The target was a HIT domain-containing protein.

Target sequence: MATIFSRIITGEIPSYKVAENDQFYAFLDINPLAKGHTLVVPKCEVDYIFDLEDNELAAMHVFAKSVALAIQKVFPCKKVGEAVIGLEVPHAHIHLIPIQKESDMIFSNPKLKLTNEEFVEVATAINQAWEGGDK

Starting binder sequence: QEEKVSAKFLMMAAVRIYMYYEEPAYYEIVNKVIDKVAEYGEITEEEYEELLENVEEEMKDEEELEAFEEVKEELIEYYKEVAEEQQ

Modelled complex:
């Protein structure tokens, strides 16, 4: 059975897409720690991020950087935090979170509740700032 | 006619619930719910409750049934939230 993230990539499950290229897909986390909390996933379904081949792993982080720079342009933050955890869905993913302090990266913190309109606005803003690929 | 809610938003609500709780037992439940909801464009609350009963019948053992019981309440509550957002 395809993972939830694979079903999002194909459009079977809706998402708030932020960026996409031939190998990777970026979309908003629906339980965000902060506005702009984004997930970057490979289109190739691999459970464990360290099972990716070196060149794909490197490309994933370069793609994530391009997304992080877009997030930073849209949201006032000291930095964009990056985390790899990966237990919740058996599909490799990178979290990108605009943060002011380290405690903003505590994953048990309360999650924001955005409306569908707010999610669309955030995703659109980040996509418009993104300089990495197809429109 | 009864109020209907978009199947797309119910699929997103199911994903939201799974991602929030991070409980492995919920993964199979959420996927089954999404599969059945995907057959609809829009769905009434009564149809959704019947859909959830059909998912319950597919649970393999008491552990899965217990997990389903926990998730079912959240799924119904999110139906109401989606209905309010569509107004």
């Amino acid at each position: 059975m395809a993972t939830i993230f694979s079903r999002i990539i194909t459009g079977e499950i809706p998402s708030y897409k932020v960026a996409e290229n031939d190998q990777f897909y970026a979309f908003l986390d629906i339980n965000p720690l902060a506005k702009g909390h984004t997930l970057v996933v490979p289109k190739c379904e691999v459970d464990y991020i360290f099972d990716l081949e070196d060149n794909e792993l490197a490309a994933m982080h370069v793609f994530a950087k391009s997304v992080a720079l877009a997030i930073q342009k849209v949201f006032p933050c000291k930095k964009v935090g990056e985390a790899v955890i990966g237990l919740e869905v058996p599909h490799a993913h990178i979290h990108l979170i605009p943060i002011q302090k380290e405690s903003d990266m505590i994953f048990s913190n309360p999650k924001l509740k955005l409306t569908n309109e707010e999610f669309v606005e955030v995703a659109t803003a980040i996509n418009q700032a993104w300089e990495g690929g197809d429109k | 006619q009864e109020e209907k809610v978009s199947a797309k938003f119910l699929m997103m609500a199911a994903v939201r619930i799974y991602m929030y709780y991070e409980e492995p037992a919920y993964y199979e439940i959420v996927n089954k719910v999404i599969d059945k909801v995907a057959e609809y464009g829009e769905i009434t609350e009564e149809e959704y409750e019947e859909l959830l009963e059909n998912v319950e019948e597919e649970m393999k053992d008491e552990e899965e049934l217990e997990a389903f019981e926990e998730v079912k309440e959240e799924l119904i509550e999110y139906y109401k939230e989606v209905a309010e957002e569509q107004q």

Every structure and binding effect described here was computed rather than measured.

The first variant carried M11→H and R16→Q in helix 1 of the starting binder, the initial template. M11 had rested on target P14, while R16 lay against target I30 and hydrogen-bonded to target N31. The pair greatly weakened predicted binding. No reliable pose emerged, so the contacts offered no explanation.

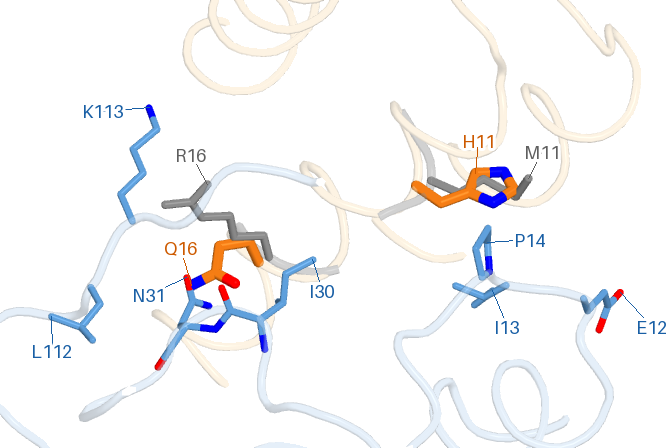
M11→H and R16→Q overlaid on the template's pose near target P14, I30 and N31, with old side chains gray, new ones orange and target residues blue. The close-ups each come from a single predicted structure, whose polar contacts are dashed; the text goes by what most predictions agree on, which may be fewer bonds.

K8→I and E85→Q replaced a helix 1 lysine lying on target P14 and a helix 4 glutamate grazing target T115 and N116. With these adopted, the target was expected to be held far more weakly. I8 still met target P14 and Q85 settled against T115, but binder V15 lost target I13, perhaps reflecting a shift of helix 1.

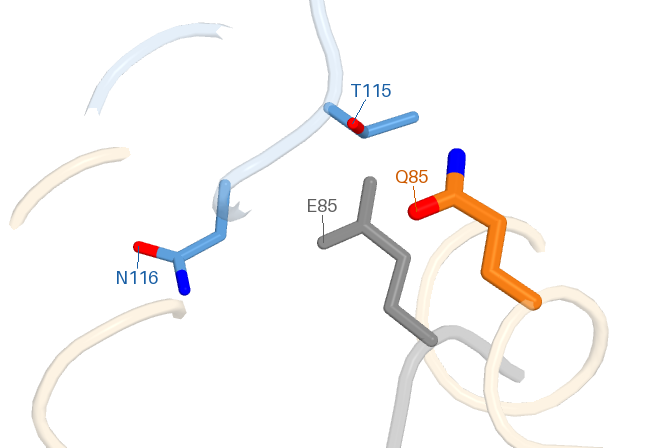
E85→Q beside target T115 and N116.

R16→T came with Y18→R, exchanging the arginine at target I30 and N31 and a helix 1 tyrosine that touched target I4 and hydrogen-bonded to the E88 backbone. This binder was predicted to stick far worse than the template. It could not be placed with confidence, leaving the cause open.

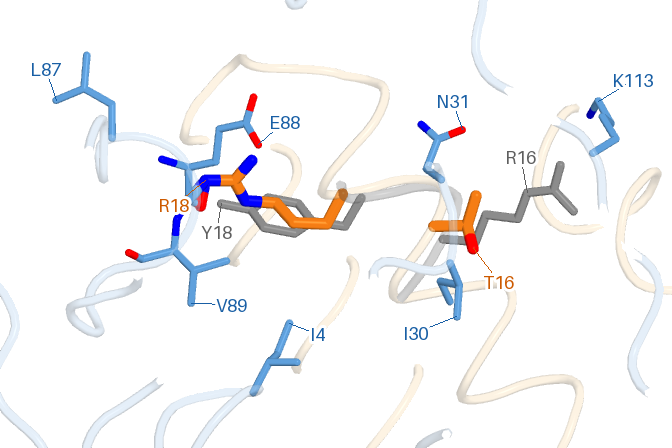
R16→T and Y18→R near target I4, I30, N31 and E88.

Y20→A removed a helix 1 ring lying against target N31 and K111, while N31→F replaced the binder's helix 2 asparagine, which touched target M1 and hydrogen-bonded to R7. Binding was predicted to be poorer. F31 spread over target M1, T3, I4 and R7, but A20 scarcely reached target N31. The added packing may not have repaid the lost ring and hydrogen bond.

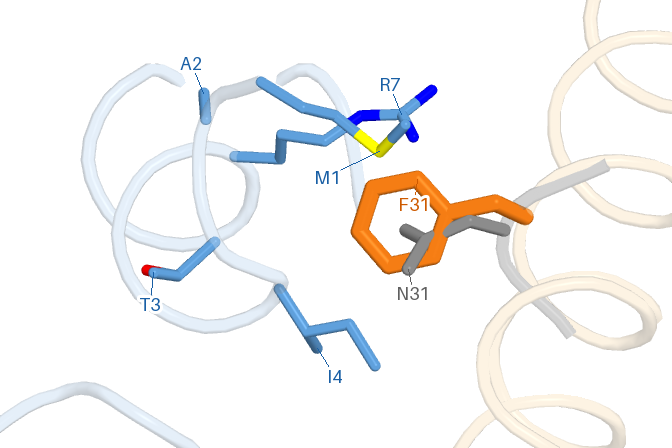
Binder N31→F among target M1, T3, I4 and R7.

Y18→A and E22→G trimmed the tyrosine at target I4 and E88 and a loop glutamate that also met target E88. Together they improved predicted binding, and this variant became the template. Both new residues only brushed the target, while binder Y27 gained target V89 and binder M11 moved from target P14 to I13. Less bulk, or less negative charge beside target E88, may have let the binder settle better.

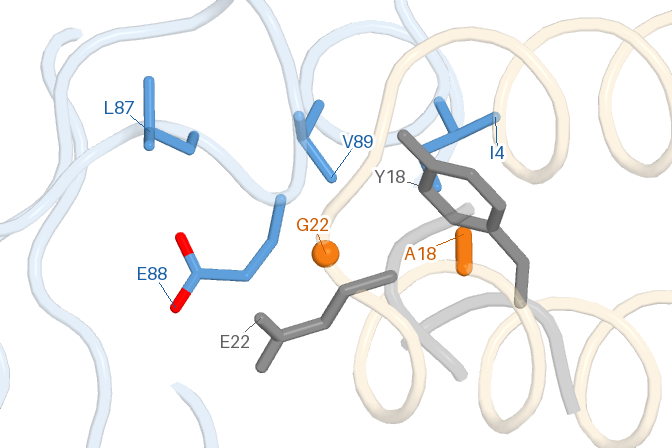
Y18→A and E22→G near target I4, L87 and E88.

Next came Y27→E and E85→Q. Y27, in helix 2, had covered target I4, V89 and P90 and hydrogen-bonded to the I4 backbone; E85 had bonded to the backbone of target N116. The modelled hold on the target was weaker. E27 kept its hydrogen bond but lost target V89, and Q85 disengaged. A carboxylate probably suited this nonpolar patch less than a ring.

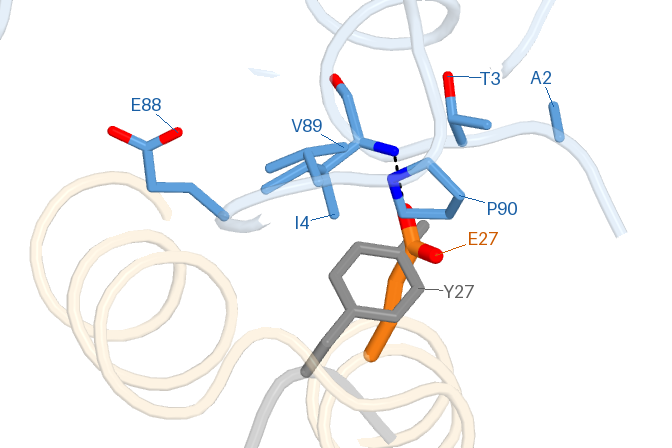
Y27→E against target I4, V89 and P90.

R16→S and M19→F altered helix 1, where R16 met target I30 and N31 and M19 touched target F5 and E88. The resulting binder was predicted to stick much worse than the template. F19 additionally reached target D29, L39 and V89, but S16 lacked the backbone hydrogen bond to target N31. Either the shortened side chain or crowding by the ring could have been responsible.

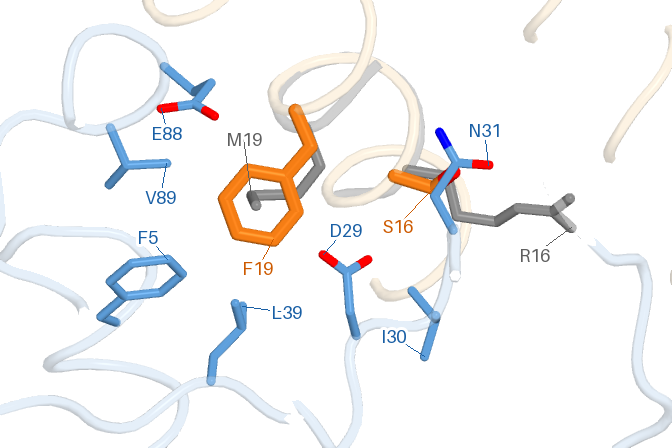
R16→S and M19→F near target F5, I30, L39 and E88.

R16→H changed the same arginine at target I30 and N31, alongside E81→Q at a helix 4 position then lacking stable contact. Binding was expected to be poorer. H16 nevertheless retained target I30 and hydrogen-bonded to target N31, while Q81 stayed clear, so the contacts did not explain the decline.

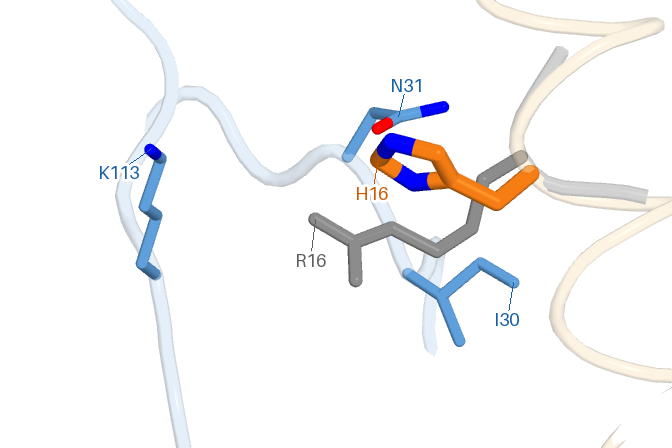
R16→H beside target I30, N31 and K113.

Y20→Q and E85→Q replaced a tyrosine now only skimming target N31 and the glutamate bonded to the backbone of target N116. These mutations improved computed binding, and both joined the template. Q20 and Q85 made only glancing contact with those same partners, leaving the gain unexplained and attributable to neither alone.

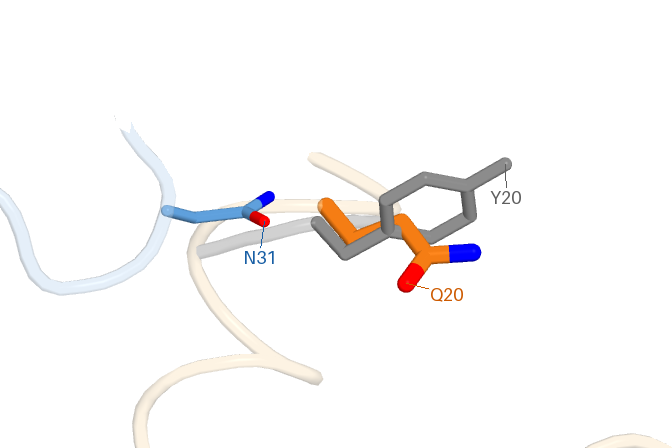
Y20→Q next to target N31.

On this template, Y27→E removed the ring over target I4, V89 and P90, and A38→M lengthened a helix 2 residue grazing target R7 and E12. The target was predicted to be held more weakly. M38 reached target E12, but E27 lost V89, and binder K8 lost hydrogen bonds to the backbone of target G11 and E12. Reduced nonpolar cover was again a plausible cause.

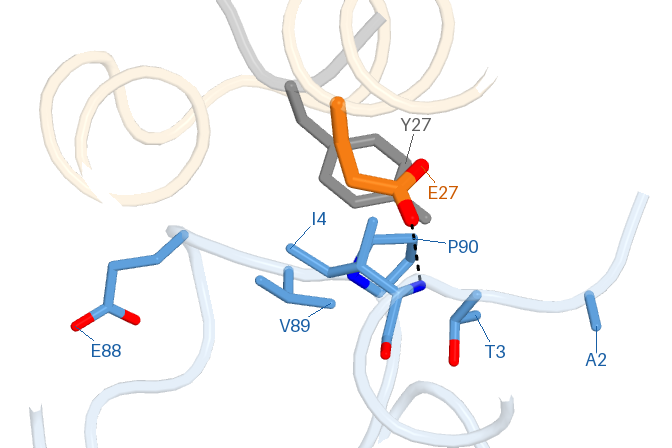
Y27→E near target I4, V89 and P90.

K8→N shortened the lysine spanning target G11, E12 and P14, while Y21→A removed a helix 1 ring with no lasting target contact. In the prediction, this binder stuck far worse than the template. N8 kept only target P14, presumably being too short to bond to the neighbouring backbone, although A21 might have affected the binder's own fold.

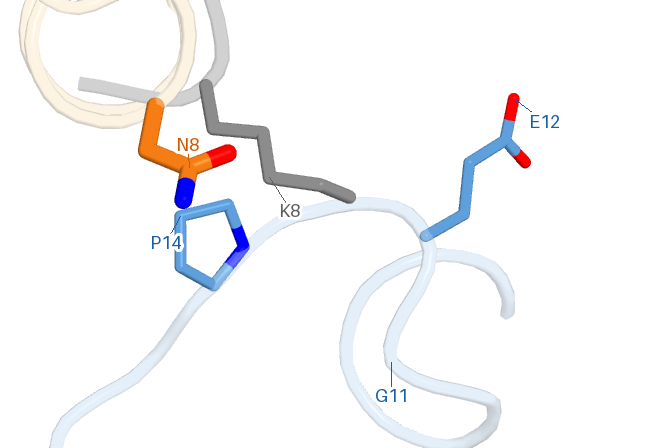
K8→N beside target G11, E12 and P14.

A18→F was combined with Y27→E, enlarging the alanine that skirted target I4 and E88 and replacing the tyrosine on target I4, V89 and P90. Binding was expected to be much poorer. F18 met target I4 and V89, whereas E27 lost both V89 and the backbone bond to I4. The new ring may have displaced its neighbours, as binder M19 also left target E88.

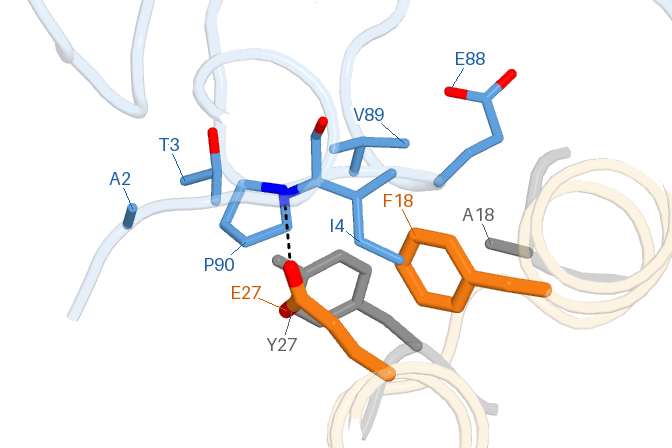
A18→F and Y27→E around target I4, E88, V89 and P90.

R16→F and E23→Q replaced the arginine on target I30, near K113, and a loop glutamate just reaching target L87. They sharply weakened modelled binding. F16 kept target I30, Q23 made no stable contact, and binder K8 lost its backbone bonds to the target. Any relief of repulsion from target K113 was apparently outweighed.

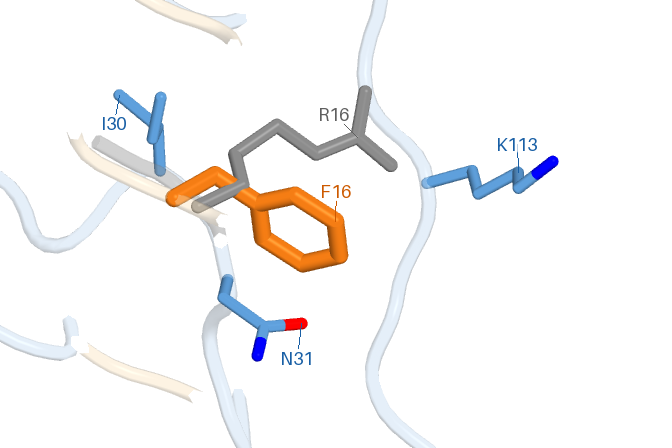
R16→F near target I30, N31 and K113.

N31→L and A38→M changed binder residues in faint contact with the target, the former at M1, A2, I4 and R7, the latter at R7 and E12. The predicted grip on the target loosened. L31 remained peripheral and M38 met target E12, while binder K8 lost its hydrogen bonds and binder M11 left target I13, possibly a poor exchange.

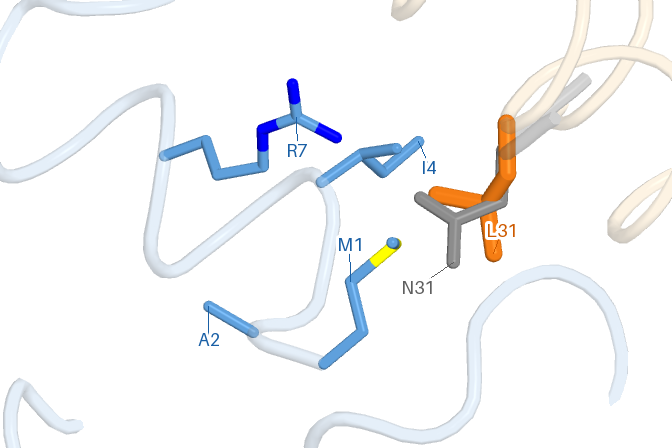
Binder N31→L near target M1, A2, I4 and R7.

A18→F and A38→M enlarged the alanines bordering target I4 and E88, and R7 and E12, respectively. The binder bearing both was predicted to stick far worse than the template. F18 pressed against target I4, E88 and V89, and M38 against E12, but binder K8 and M11 suffered the same losses, suggesting that added bulk disturbed helix 1.

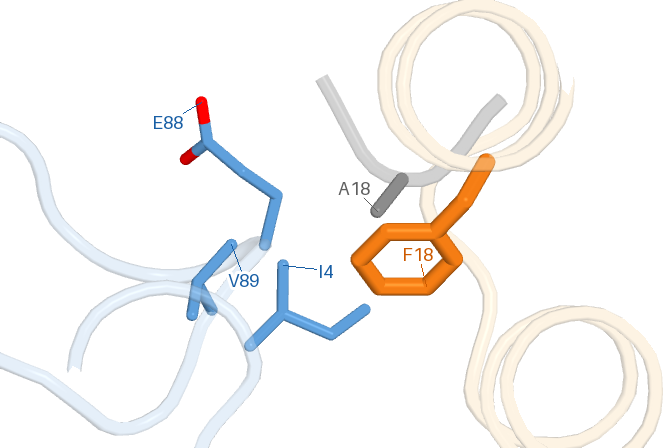
A18→F against target I4, E88 and V89.

A18→F, at the edge of target I4 and E88, was then paired with F68→L, a helix 4 position without steady target contact. Computed binding was much poorer. F18 again engaged target I4, E88 and V89, and L68 stayed off the interface. The recurring penalty with different partners implicated the ring at position 18, although it was never tested alone.

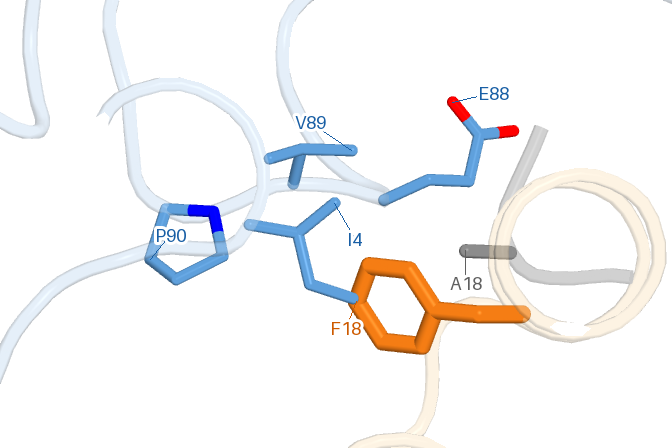
A18→F among target I4, E88, V89 and P90.

A18→G removed the methyl group near target I4 and E88, and E81→V replaced a glutamate now salt-bridged to target K113. The pair greatly weakened predicted binding. Neither new residue held a target contact. Loss of the salt bridge and glycine's tendency to destabilize helices were both credible causes.

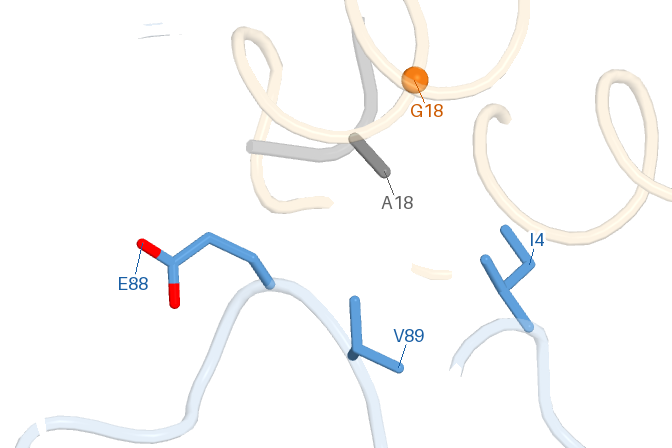
A18→G beside target I4, E88 and V89.

M19→E and Y27→Q replaced the methionine on target F5 and E88 and the tyrosine on target I4, V89 and P90. With both adopted, the target was expected to be held more weakly. E19 lost its packing and lay near the like-charged target D29, while Q27 retained only target P90. Repulsion and lost nonpolar contact probably contributed.

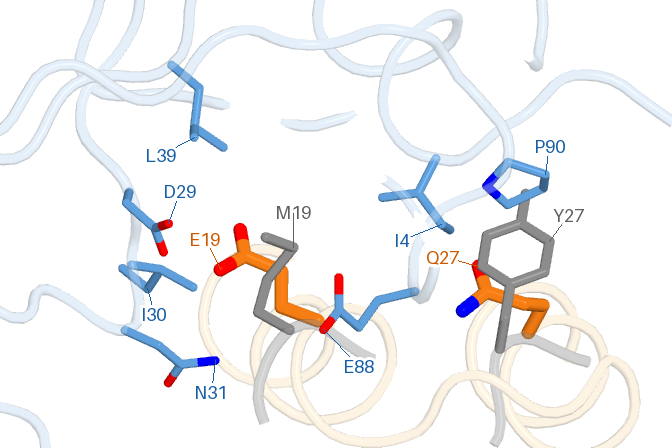
M19→E and Y27→Q near target I4, D29, E88 and P90.

The best design overall carried Y18→A, Y20→Q, E22→G and E85→Q. It had a confidently modelled interface and was predicted to bind far better than the starting binder.

Final sequence: QEEKVSAKFLMMAAVRIAMQYGEPAYYEIVNKVIDKVAEYGEITEEEYEELLENVEEEMKDEEELEAFEEVKEELIEYYKEVAEQQQ

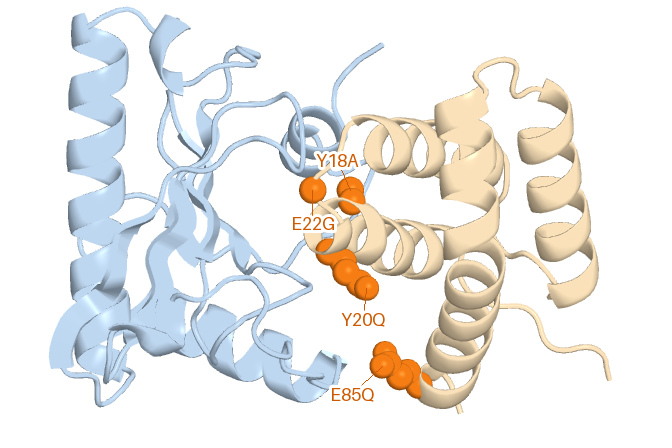
The final complex, with the target pale blue, the binder pale orange and side chains differing from the start as orange spheres.

The predictions favored an interface carried by binder helices 1 and 2. Nonpolar M11, M12, V15 and I34 covered target I4, I13, P14, Y16 and I30, with a flexible methionine at 19 on target F5 and a tyrosine at 27 across target I4, V89 and P90. Around them, binder K8 bonded to the backbone of target G11 and E12, binder R16 lay on target I30, and the binder's acidic D35 and E81 paired with target R7 and K113.

Because mutations came in pairs, individual preferences remained inferences. On that footing, the predictions favored alanine at binder position 18 with glycine at 22, and glutamines at 20 and 85. They disfavored bulky residues or glycine at 18, acids at 19 or 27, larger nonpolar residues at 31 or 38, and replacement of K8 or R16, even where a variant made new contacts.